A tyrosine on one helix of the target lies among aliphatic, aromatic and charged residues at the site examined here. The target is the MntA family adenylyltransferase antitoxin of a Pseudoalteromonas type VII toxin-antitoxin system, and the binder is a helical minibinder of 88 residues. All structures are computed, and every statement about binding is a prediction from a modelled interface rather than a measurement.

Target sequence: MTSAIEQRIVTFLLKHIEGIKLIYLFGSHSKGTANNNSDIDIAIMSLQPLDNVLRFNIAQQLAIELDSDIDLVDLNSASTVLQMQVISTGKKLFGESVFDITYAAQIYSMYGRLQEDRQEIINDFKNEYN

Starting binder: HDEFFEYFRADGLSDEVYEAIFDAALHYYVRGRNEEVLRALFRNLSDEQFETVARAAYDYLLDELGVSEELAQRFDDFLREVYRRAKQ

The two are predicted to dock like this:
Amino acid sequence: MTSAIEQRIVTFLLKHIEGIKLIYLFGSHSKGTANNNSDIDIAIMSLQPLDNVLRFNIAQQLAIELDSDIDLVDLNSASTVLQMQVISTGKKLFGESVFDITYAAQIYSMYGRLQEDRQEIINDFKNEYN
Amino acid sequence: HDEFFEYFRADGLSDEVYEAIFDAALHYYVRGRNEEVLRALFRNLSDEQFETVARAAYDYLLDELGVSEELAQRFDDFLREVYRRAKQ
């Protein structure tokens, strides 16, 4: 995906959605984009959850603008697993570094609690030979 | 009143962010998994912020966990390699 198309996405979303803090490009950029036409998966975070009807309508308007299929995800309502996937494999198109780092840290903390006990990891580290 | 959004009122990295980076790095070192998590956390750091994080982690390992200097240095080397790769 080109830098010009990325900037068009950012400009469009900032114009039509108030209060955006983050915009990420994720997911299908690695699958369909290499071949012929691209599906464009976009995730946003705003201070307030985005109304589902509005989100759908904005995605359709952007799809017309870019002549591409658009999947627009609101991170406020996404599962922790999906949020983790977006921040770990996605490309940030918009957002202040402090907000982005803080958000990623929070998601990791929730995801880490789902995966393994922190104390067990510390104990295994300390017991490594050296 | 959402506690999530109060985090970014800080001008720099909070203790919570340092802890999350340390936990992600330790998890990757010990388990060999979730490199993507650590790279995501590193992606937005400046080199100066990374140096602050790396020093805090090194001091924590020595002072709070009481590990050997050799183990702390191996972890520091590991952390810097992952950071270098995340910035490329």
């Amino acid at each position: 995906m080109t830098s010009a198309i990325e900037q068009r996405i950012v400009t469009f979303l900032l114009k039509h959605i108030e209060g955006i803090k983050l915009i990420y490009l994720f997911g299908s950029h690695s699958k369909g984009t290499a071949n012929n036409n691209s599906d464009i998966d976009i995730a946003i975070m705003s201070l307030q959850p985005l109304d589902n009807v509005l989100r759908f309508n904005i995605a359709q308007q952007l799809a017309i603008e870019l002549d591409s299929d658009i999947d627009l995800v609101d991170l406020n309502s996404a599962s922790t697993v999906l949020q983790m996937q977006v921040i770990s494999t996605g490309k940030k198109l918009f957002g202040e570094s402090v907000f982005d780092i803080t958000y990623a840290a929070q998601i990791y903390s929730m995801y880490g609690r789902l995966q393994e006990d922190r104390q067990e990891i510390i104990n295994d580290f300390k017991n490594e030979y050296n | 009143h959402d506690e999530f959004f109060e985090y970014f009122r800080a001008d720099g990295l909070s203790d919570e962010v340092y802890e999350a980076i340390f936990d992600a790095a330790l998890h990757y070192y010990v388990r060999g998994r979730n490199e993507e998590v650590l790279r995501a956390l590193f992606r937005n750091l400046s080199d100066e912020q990374f140096e602050t994080v790396a020093r805090a982690a090194y001091d924590y390992l020595l002072d709070e966990l009481g590990v050997s200097e050799e183990l702390a240095q191996r972890f520091d080397d590991f952390l810097r390699e992952v950071y270098r790769r995340a910035k490329q």

Each trial alters the parent sequence, the best design up to that point, and is compared with it.

Trial 1 combines E36K, in binder helix 3, with L71E, in helix 5. The predicted consequence is weakened binding. One change reverses a charge and the other puts a carboxylate in place of a hydrophobic side chain. Neither the starting design nor the variant has a reliable placement on the target, so contacts cannot explain the difference.

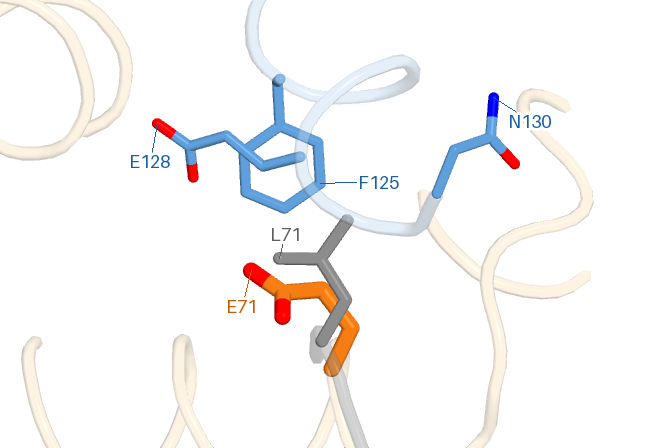
L71E near target F125, E128 and N130, with the old side chain gray, the new one orange and target residues blue. Throughout, dashed lines are the polar contacts of just the one model drawn; the text follows the consensus of the predictions, so the two can differ.

If we introduce F8W, G12W, V30W and R31L in trial 2, we see looser predicted binding. These changes add considerable hydrophobic bulk to helix 1, the following loop and helix 2. The binding mode remains uncertain, and the added bulk yields no dependable interface.

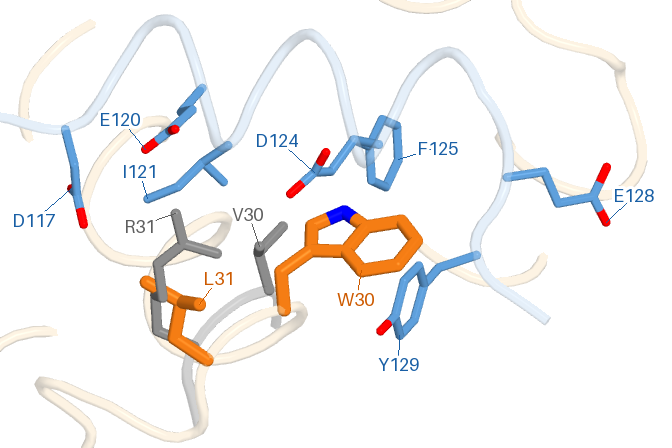
V30W and R31L with target D117, E120, I121, D124 and F125.

In trial 3, it would seem that L26E, H27Y, R43A and L61M leave predicted affinity lower. The changes span helices 2 to 4 and shift the binder toward negative charge. Its position on the target is again unresolved, so no interaction can be held responsible.

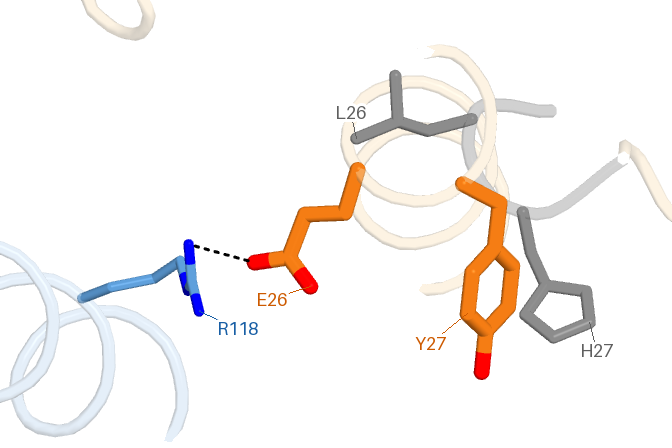
L26E and H27Y near target R118, with the old binder superimposed on the new pose.

Trial 4 places E36D and N44R in helix 3 of the parent sequence, and the pair seems highly favorable to predicted binding. A defined interface appears. Binder R44 forms a salt bridge with target D100, hydrogen bonds to the backbone of I87 and lies against I101 and A104, whereas binder D36 only grazes target S88. Arginine suits this spot because its long aliphatic stem can cover nonpolar surface while its charged tip reaches polar partners. R44 is therefore the likelier source of the gain, although it is not tested alone. Both changes are carried forward.

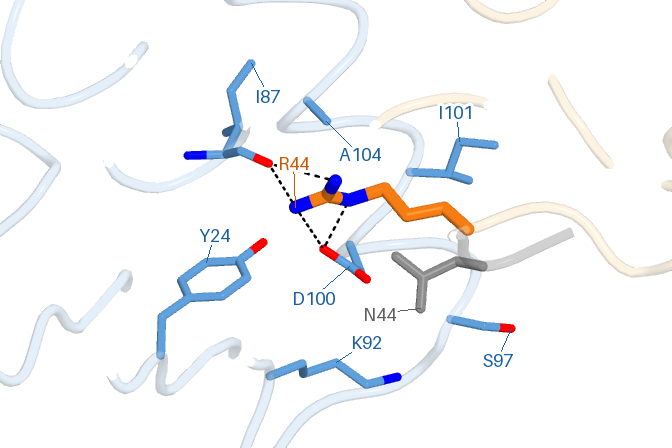
N44R with target I87, D100, I101 and A104.

Trial 5 makes A25V and H27Y in helix 2, with weakened binding as the predicted consequence. Position 25 stays off the target with either side chain. Binder H27 hydrogen bonds to target Y108 and E116 and rests against I121, but tyrosine retains only the I121 contact. The longer ring probably cannot place its polar group where the imidazole does.

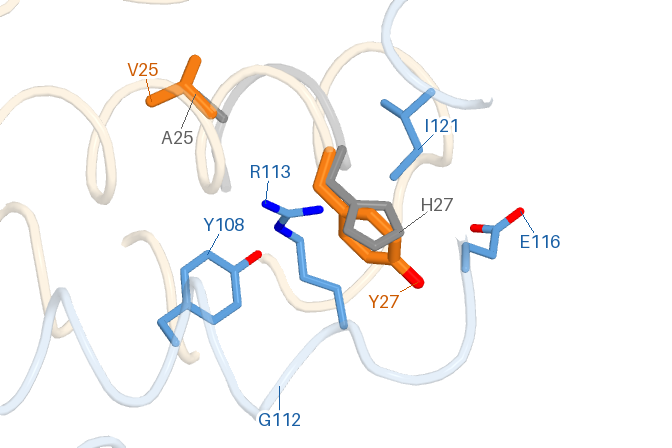
H27Y and A25V, with target Y108, E116 and I121.

With A20Y and L26V in helix 2, trial 6 shows much looser predicted binding. Binder Y20 extends the alanine's contact with target A105 to Q106 and S109, but neighboring binder V17 loses A105. Binder L26 spans target I121, I122 and F125, while the shorter valine reaches only F125. Crowding at position 20 and an underfilled hydrophobic patch at position 26 may both contribute.

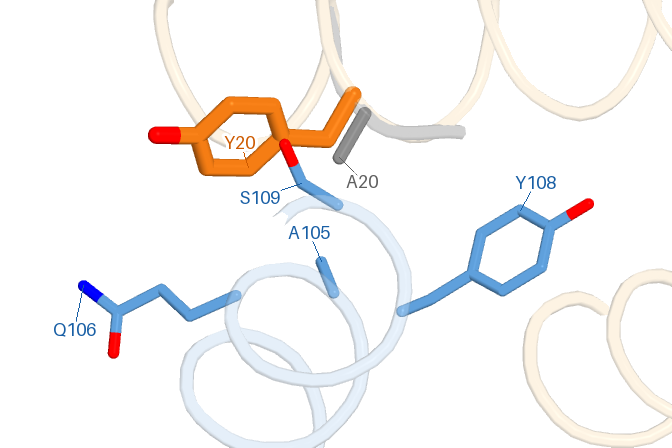
A20Y with target A105, Q106, Y108 and S109.

In trial 7, L26Y, R33Y, L41F and L65I appear to leave predicted affinity lower. Binder Y26 no longer meets target I122, and tyrosine at loop position 33 gives up the arginine's salt bridge with target E116. The binder's D23 also loses its salt bridge with target R118. Binder F41 and I65 newly reach target Y108 and K126, respectively, but these additions apparently do not compensate.

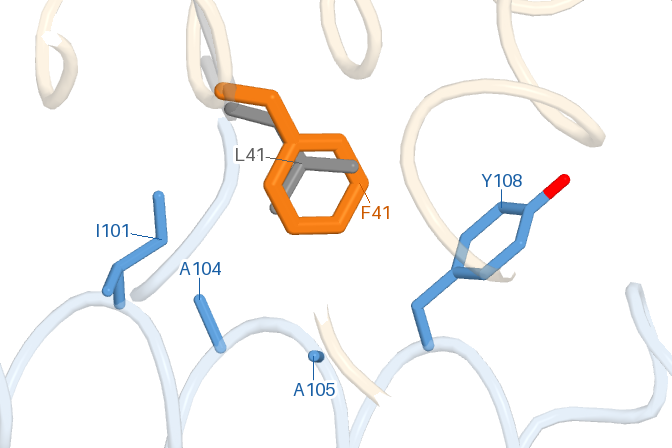
L41F with target I101, A104, A105 and Y108.

The trial 8 changes, D11Q, H27D, A40G and F42L, seem favorable to predicted binding. Binder Q11 brushes target V98, G40 trades the alanine's contact with S88 for a marginal one with Y108, and position 42 remains outside the interface. Binder D27 keeps target I121 but lacks the histidine's hydrogen bonds. Elsewhere, binder E16 gains a hydrogen bond to target Q106, and R31 moves from E116 to I121. This mixed exchange does not clearly explain the improvement. All four changes enter the parent sequence.

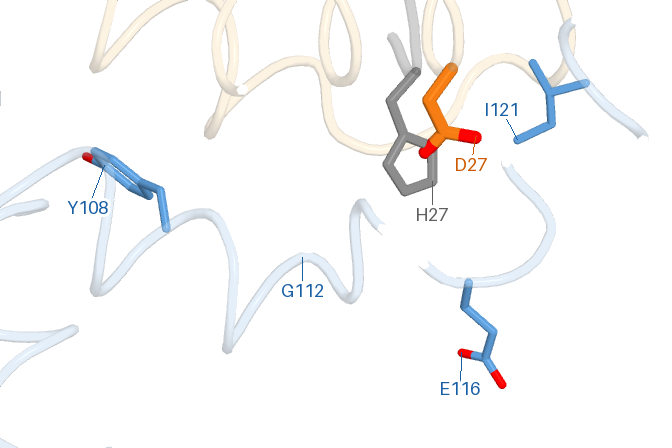
H27D with target Y108, G112, E116 and I121.

Trial 9 introduces F22W, L26W, V37M and R74G, and the predicted consequence is weakened binding. Binder W26 keeps the leucine's partners and adds target R118, and M37 adds I87 to its Y108 contact. However, binder W22 loses a faint contact with R118, and G74 gives up the arginine's contact with target Y129. Glycine may also destabilize helix 5, which could offset the added packing.

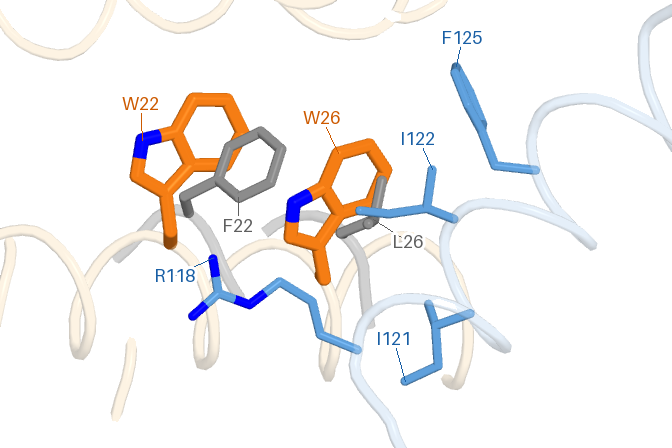
L26W and F22W, with target R118, I121, I122 and F125.

If we introduce L26V, N34D, L65I and V67P in trial 10, predicted binding becomes much looser. Binder V26 leaves the patch formed by target I121, I122 and F125 and only skims R118. In the loops, binder D34 loses the asparagine's hydrogen bond to the target G112 backbone, and P67 loses the valine's contact with F125. Binder I65 extends to F125 and K126, which does not appear to make up for these losses. Both variants carrying V26 fare much worse, though each has other changes.

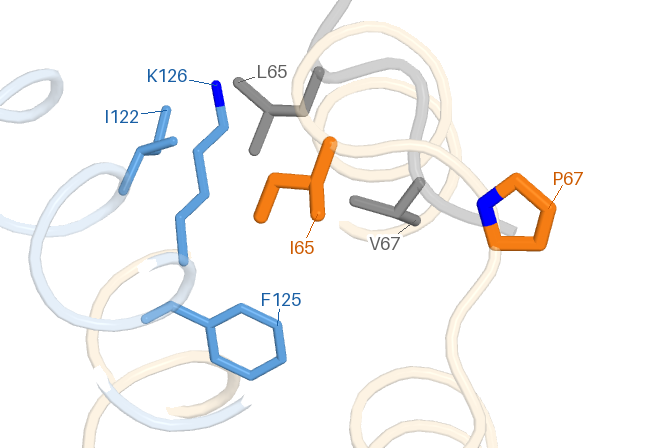
L65I and V67P near target I122, F125 and K126, with the old binder superimposed on the new pose.

It would seem that L13Y, E16F, L45A and F75V, in trial 11, leave predicted affinity lower. Binder F16 lies against target A105 and Q106 but cannot make the glutamate's hydrogen bond to Q106. Binder Y13 loses a light contact with target I101, and A45 scarcely reaches that residue, while V75 retains F125. Binder A20 and L41 also lose target A105 and A104, suggesting a poorer fit along this helix.

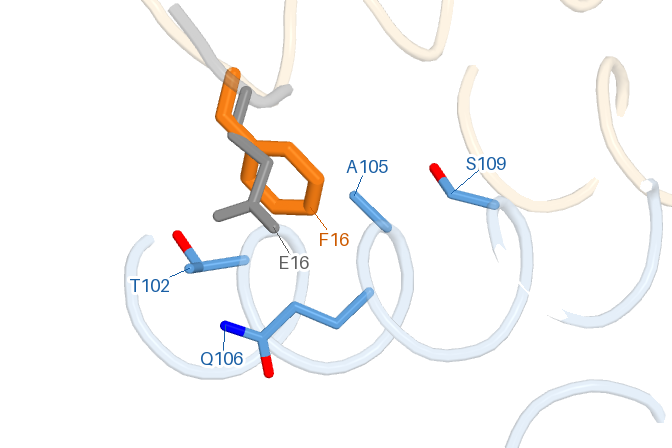
E16F with target T102, A105, Q106 and S109.

Trial 12 places L61W in helix 4 and R74Y in helix 5, a combination that seems unfavorable to predicted binding. Binder W61 meets target F125 as leucine does, but binder V67 loses its own contact with that ring, perhaps through crowding. Binder Y74 makes only glancing contact with target Y129, where arginine fits closely. Neither aromatic gains a new partner.

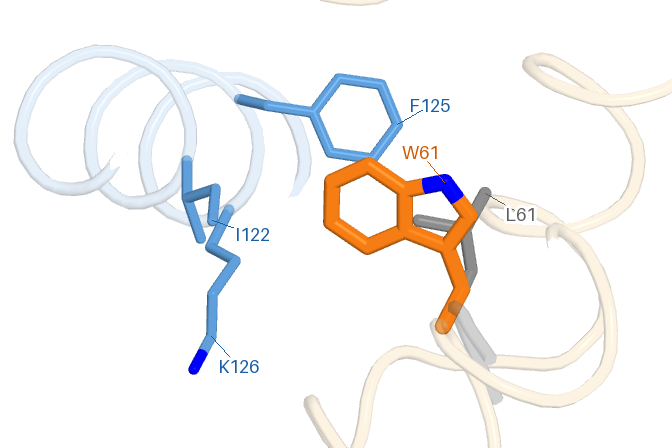
L61W with target I122, F125 and K126.

Trial 13 combines D27H, V37I and D59A, and the predicted consequence is strengthened binding. Binder V37 contacts only target Y108, whereas isoleucine, one carbon larger, also reaches M84, I87 and S88. The restored binder H27 hydrogen bonds to target D117, an acidic partner that would tend to repel aspartate. Position 59 has no lasting target contact before or after. Binder A20 and D23 now close on Y108, with D23 forming a hydrogen bond, although the bonds from binder E16 and N34 to Q106 and G112 are lost. Better enclosure of Y108 and the bond to D117 plausibly account for the gain, and all three changes are carried forward.

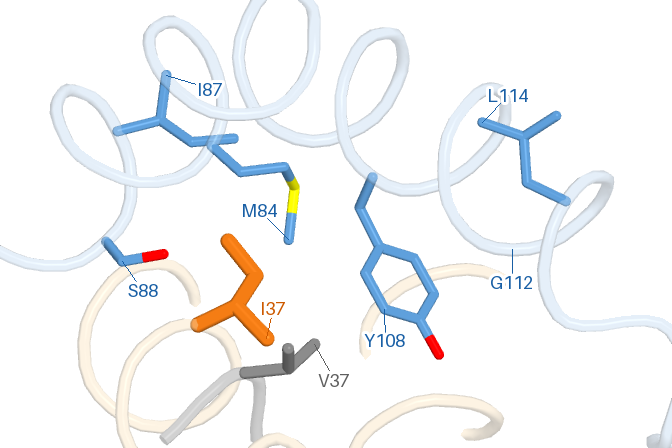
V37I with target M84, I87, S88 and Y108.

With D36S, I37T, R43T and V67I in trial 14, we see much looser predicted binding. Binder S36 loses target T89, and the smaller, polar T37 keeps only Y108. Binder T43 cannot reproduce the arginine's hydrogen bonds to the target backbone at S88 and G90. Binder I67 adds K126 at the far side of the site, but the release of helix 3 from the target's M84 to G90 stretch probably dominates.

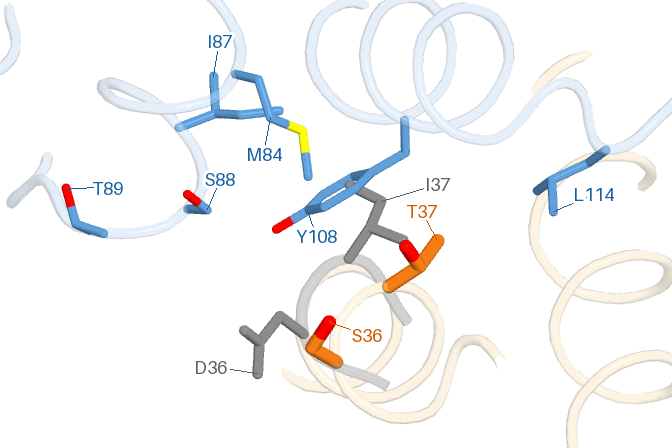
I37T and D36S with target M84, I87, S88, T89 and Y108.

In trial 15, E19Q and H27D appear to leave predicted affinity lower. Binder Q19 gains contact with target R118, but D27 loses the hydrogen bond to D117. Binder A20 loses its packing against target Y108, and D23 its hydrogen bond to the same residue. Since H27D is also part of the gain in trial 8, either its effect depends on context or the other changes there outweigh a cost.

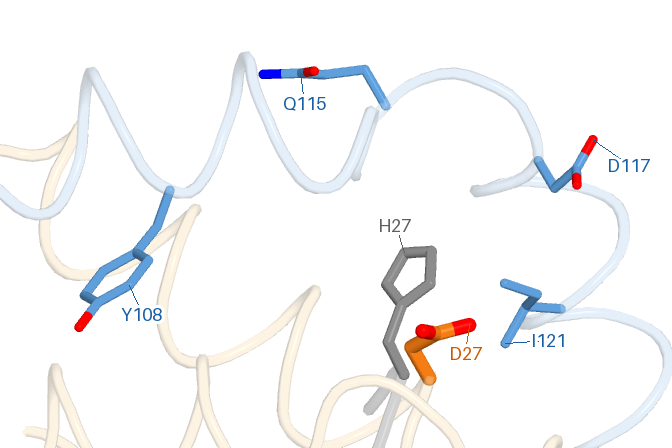
H27D with target Y108, Q115, D117 and I121.

Trial 16 places E19Q, H27D and T52A in the parent sequence, and the set seems unfavorable to predicted binding. Position 52, in helix 4, stays clear of the target, and binder Q19 only brushes R118. The same interactions with target D117 and Y108 disappear, so T52A offers no evident rescue.

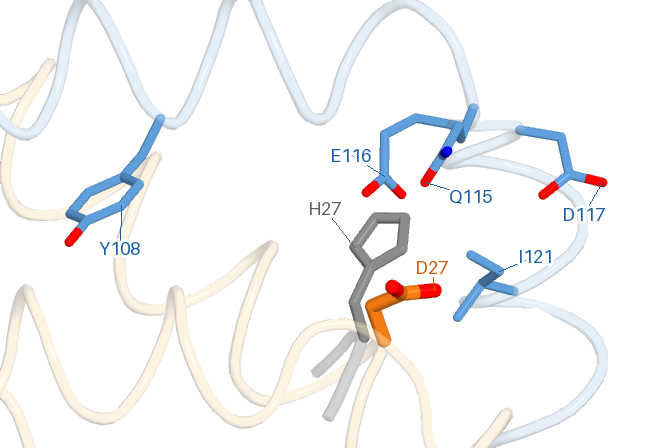
H27D with target Y108, Q115, E116, D117 and I121.

Trial 17 pairs E19Q with R33P, and the predicted consequence is greatly weakened binding. Position 19 makes no stable target contact in either design. Proline removes the salt bridge from binder R33 to target D117 and constrains the loop between helices 2 and 3. Binder D23 and A24 lose their hydrogen bonds to target Y108, although H27 gains one. The lost charge pair and an altered loop are the likely causes.

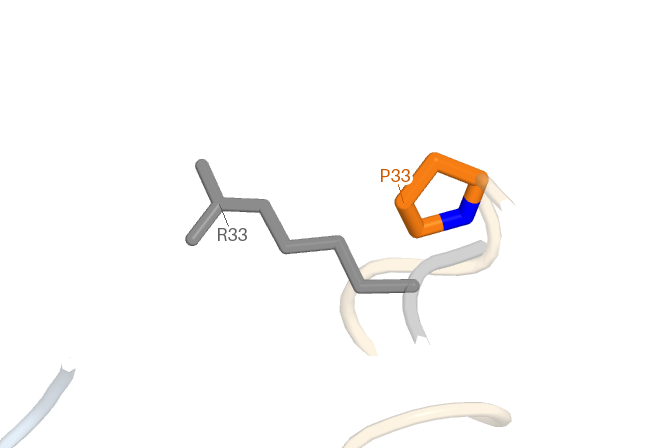
R33P, with the old binder superimposed on the new pose.

If we introduce Q11D, D36E, L38V and G40A in trial 18, predicted binding holds steady. Binder E36 meets target T89 as aspartate does, A40 rests more fully on S88, D11 loses a marginal contact with V98, and position 38 stays off the target. Three of these changes restore starting residues, which suggests that those positions matter little here and is consistent with N44R driving trial 4. The parent sequence is retained.

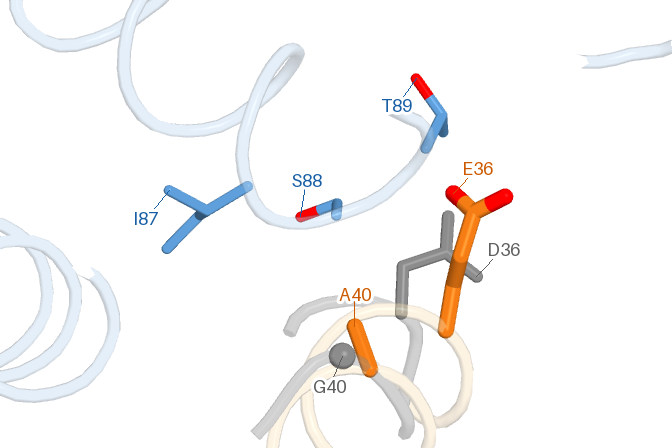
D36E and G40A with target I87, S88 and T89.

It would seem that F8L, E19Q and H27D, in trial 19, leave predicted affinity much lower. As in trial 15, binder Q19 meets target R118, D27 lacks the bond to D117, and A20 and D23 lose their hold on Y108. F8L is the only difference from that trial, and the drop is larger. Position 8 does not contact the target, so the phenylalanine may instead support the binder's own fold.

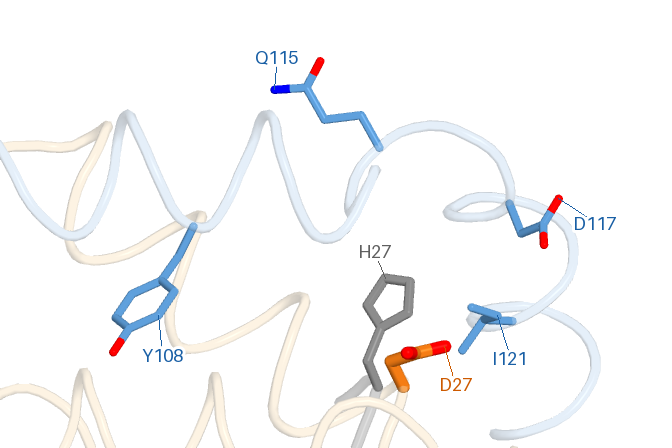
H27D beside target Y108, Q115, D117 and I121.

The best design overall comes from trial 13. It differs from the start by D11Q, E36D, V37I, A40G, F42L, N44R and D59A, has a confidently modelled interface and is predicted to bind far better.

Final binder: HDEFFEYFRAQGLSDEVYEAIFDAALHYYVRGRNEDILRGLLRRLSDEQFETVARAAYAYLLDELGVSEELAQRFDDFLREVYRRAKQ

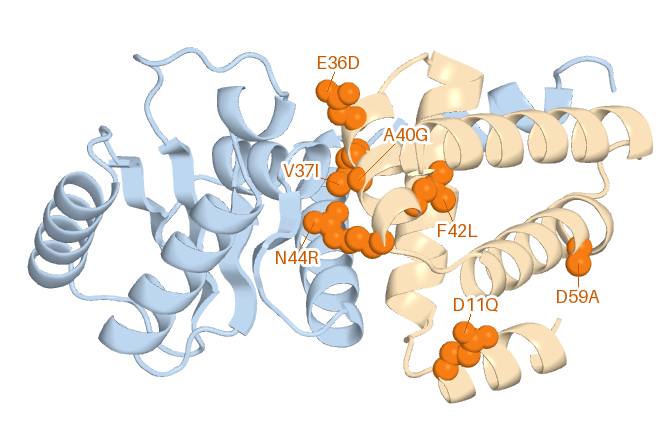
The final complex, with the target pale blue, the binder pale orange and side chains that differ from the start as orange spheres.

The predictions favor a binder that surrounds target Y108 and anchors on both sides of it. Around that tyrosine, they favor a small residue at binder position 20, hydrogen bonds from D23, N34 and the A24 backbone, and an isoleucine at 37 that also reaches target M84 and I87. On one side, arginines at binder positions 43 and 44 bond to the target backbone between I87 and G90, and R44 pairs with D100. On the other, target I121, I122 and F125 take hydrophobic side chains, with binder L26 spanning the patch and V30, L61, L65, V67, L71 and F75 around it. The target's nearby acids suit donors and positive charges: binder H27 and R33 at D117, R31 at D124 and R74 at E128.

Because changes come in groups, these preferences are inferences. The predictions disfavor designs that shorten binder L26, I37 or R43, put proline at loop positions 33 or 67, or replace fitted interface residues with bulky aromatics. They also favor keeping binder F8, even though it lies outside the interface.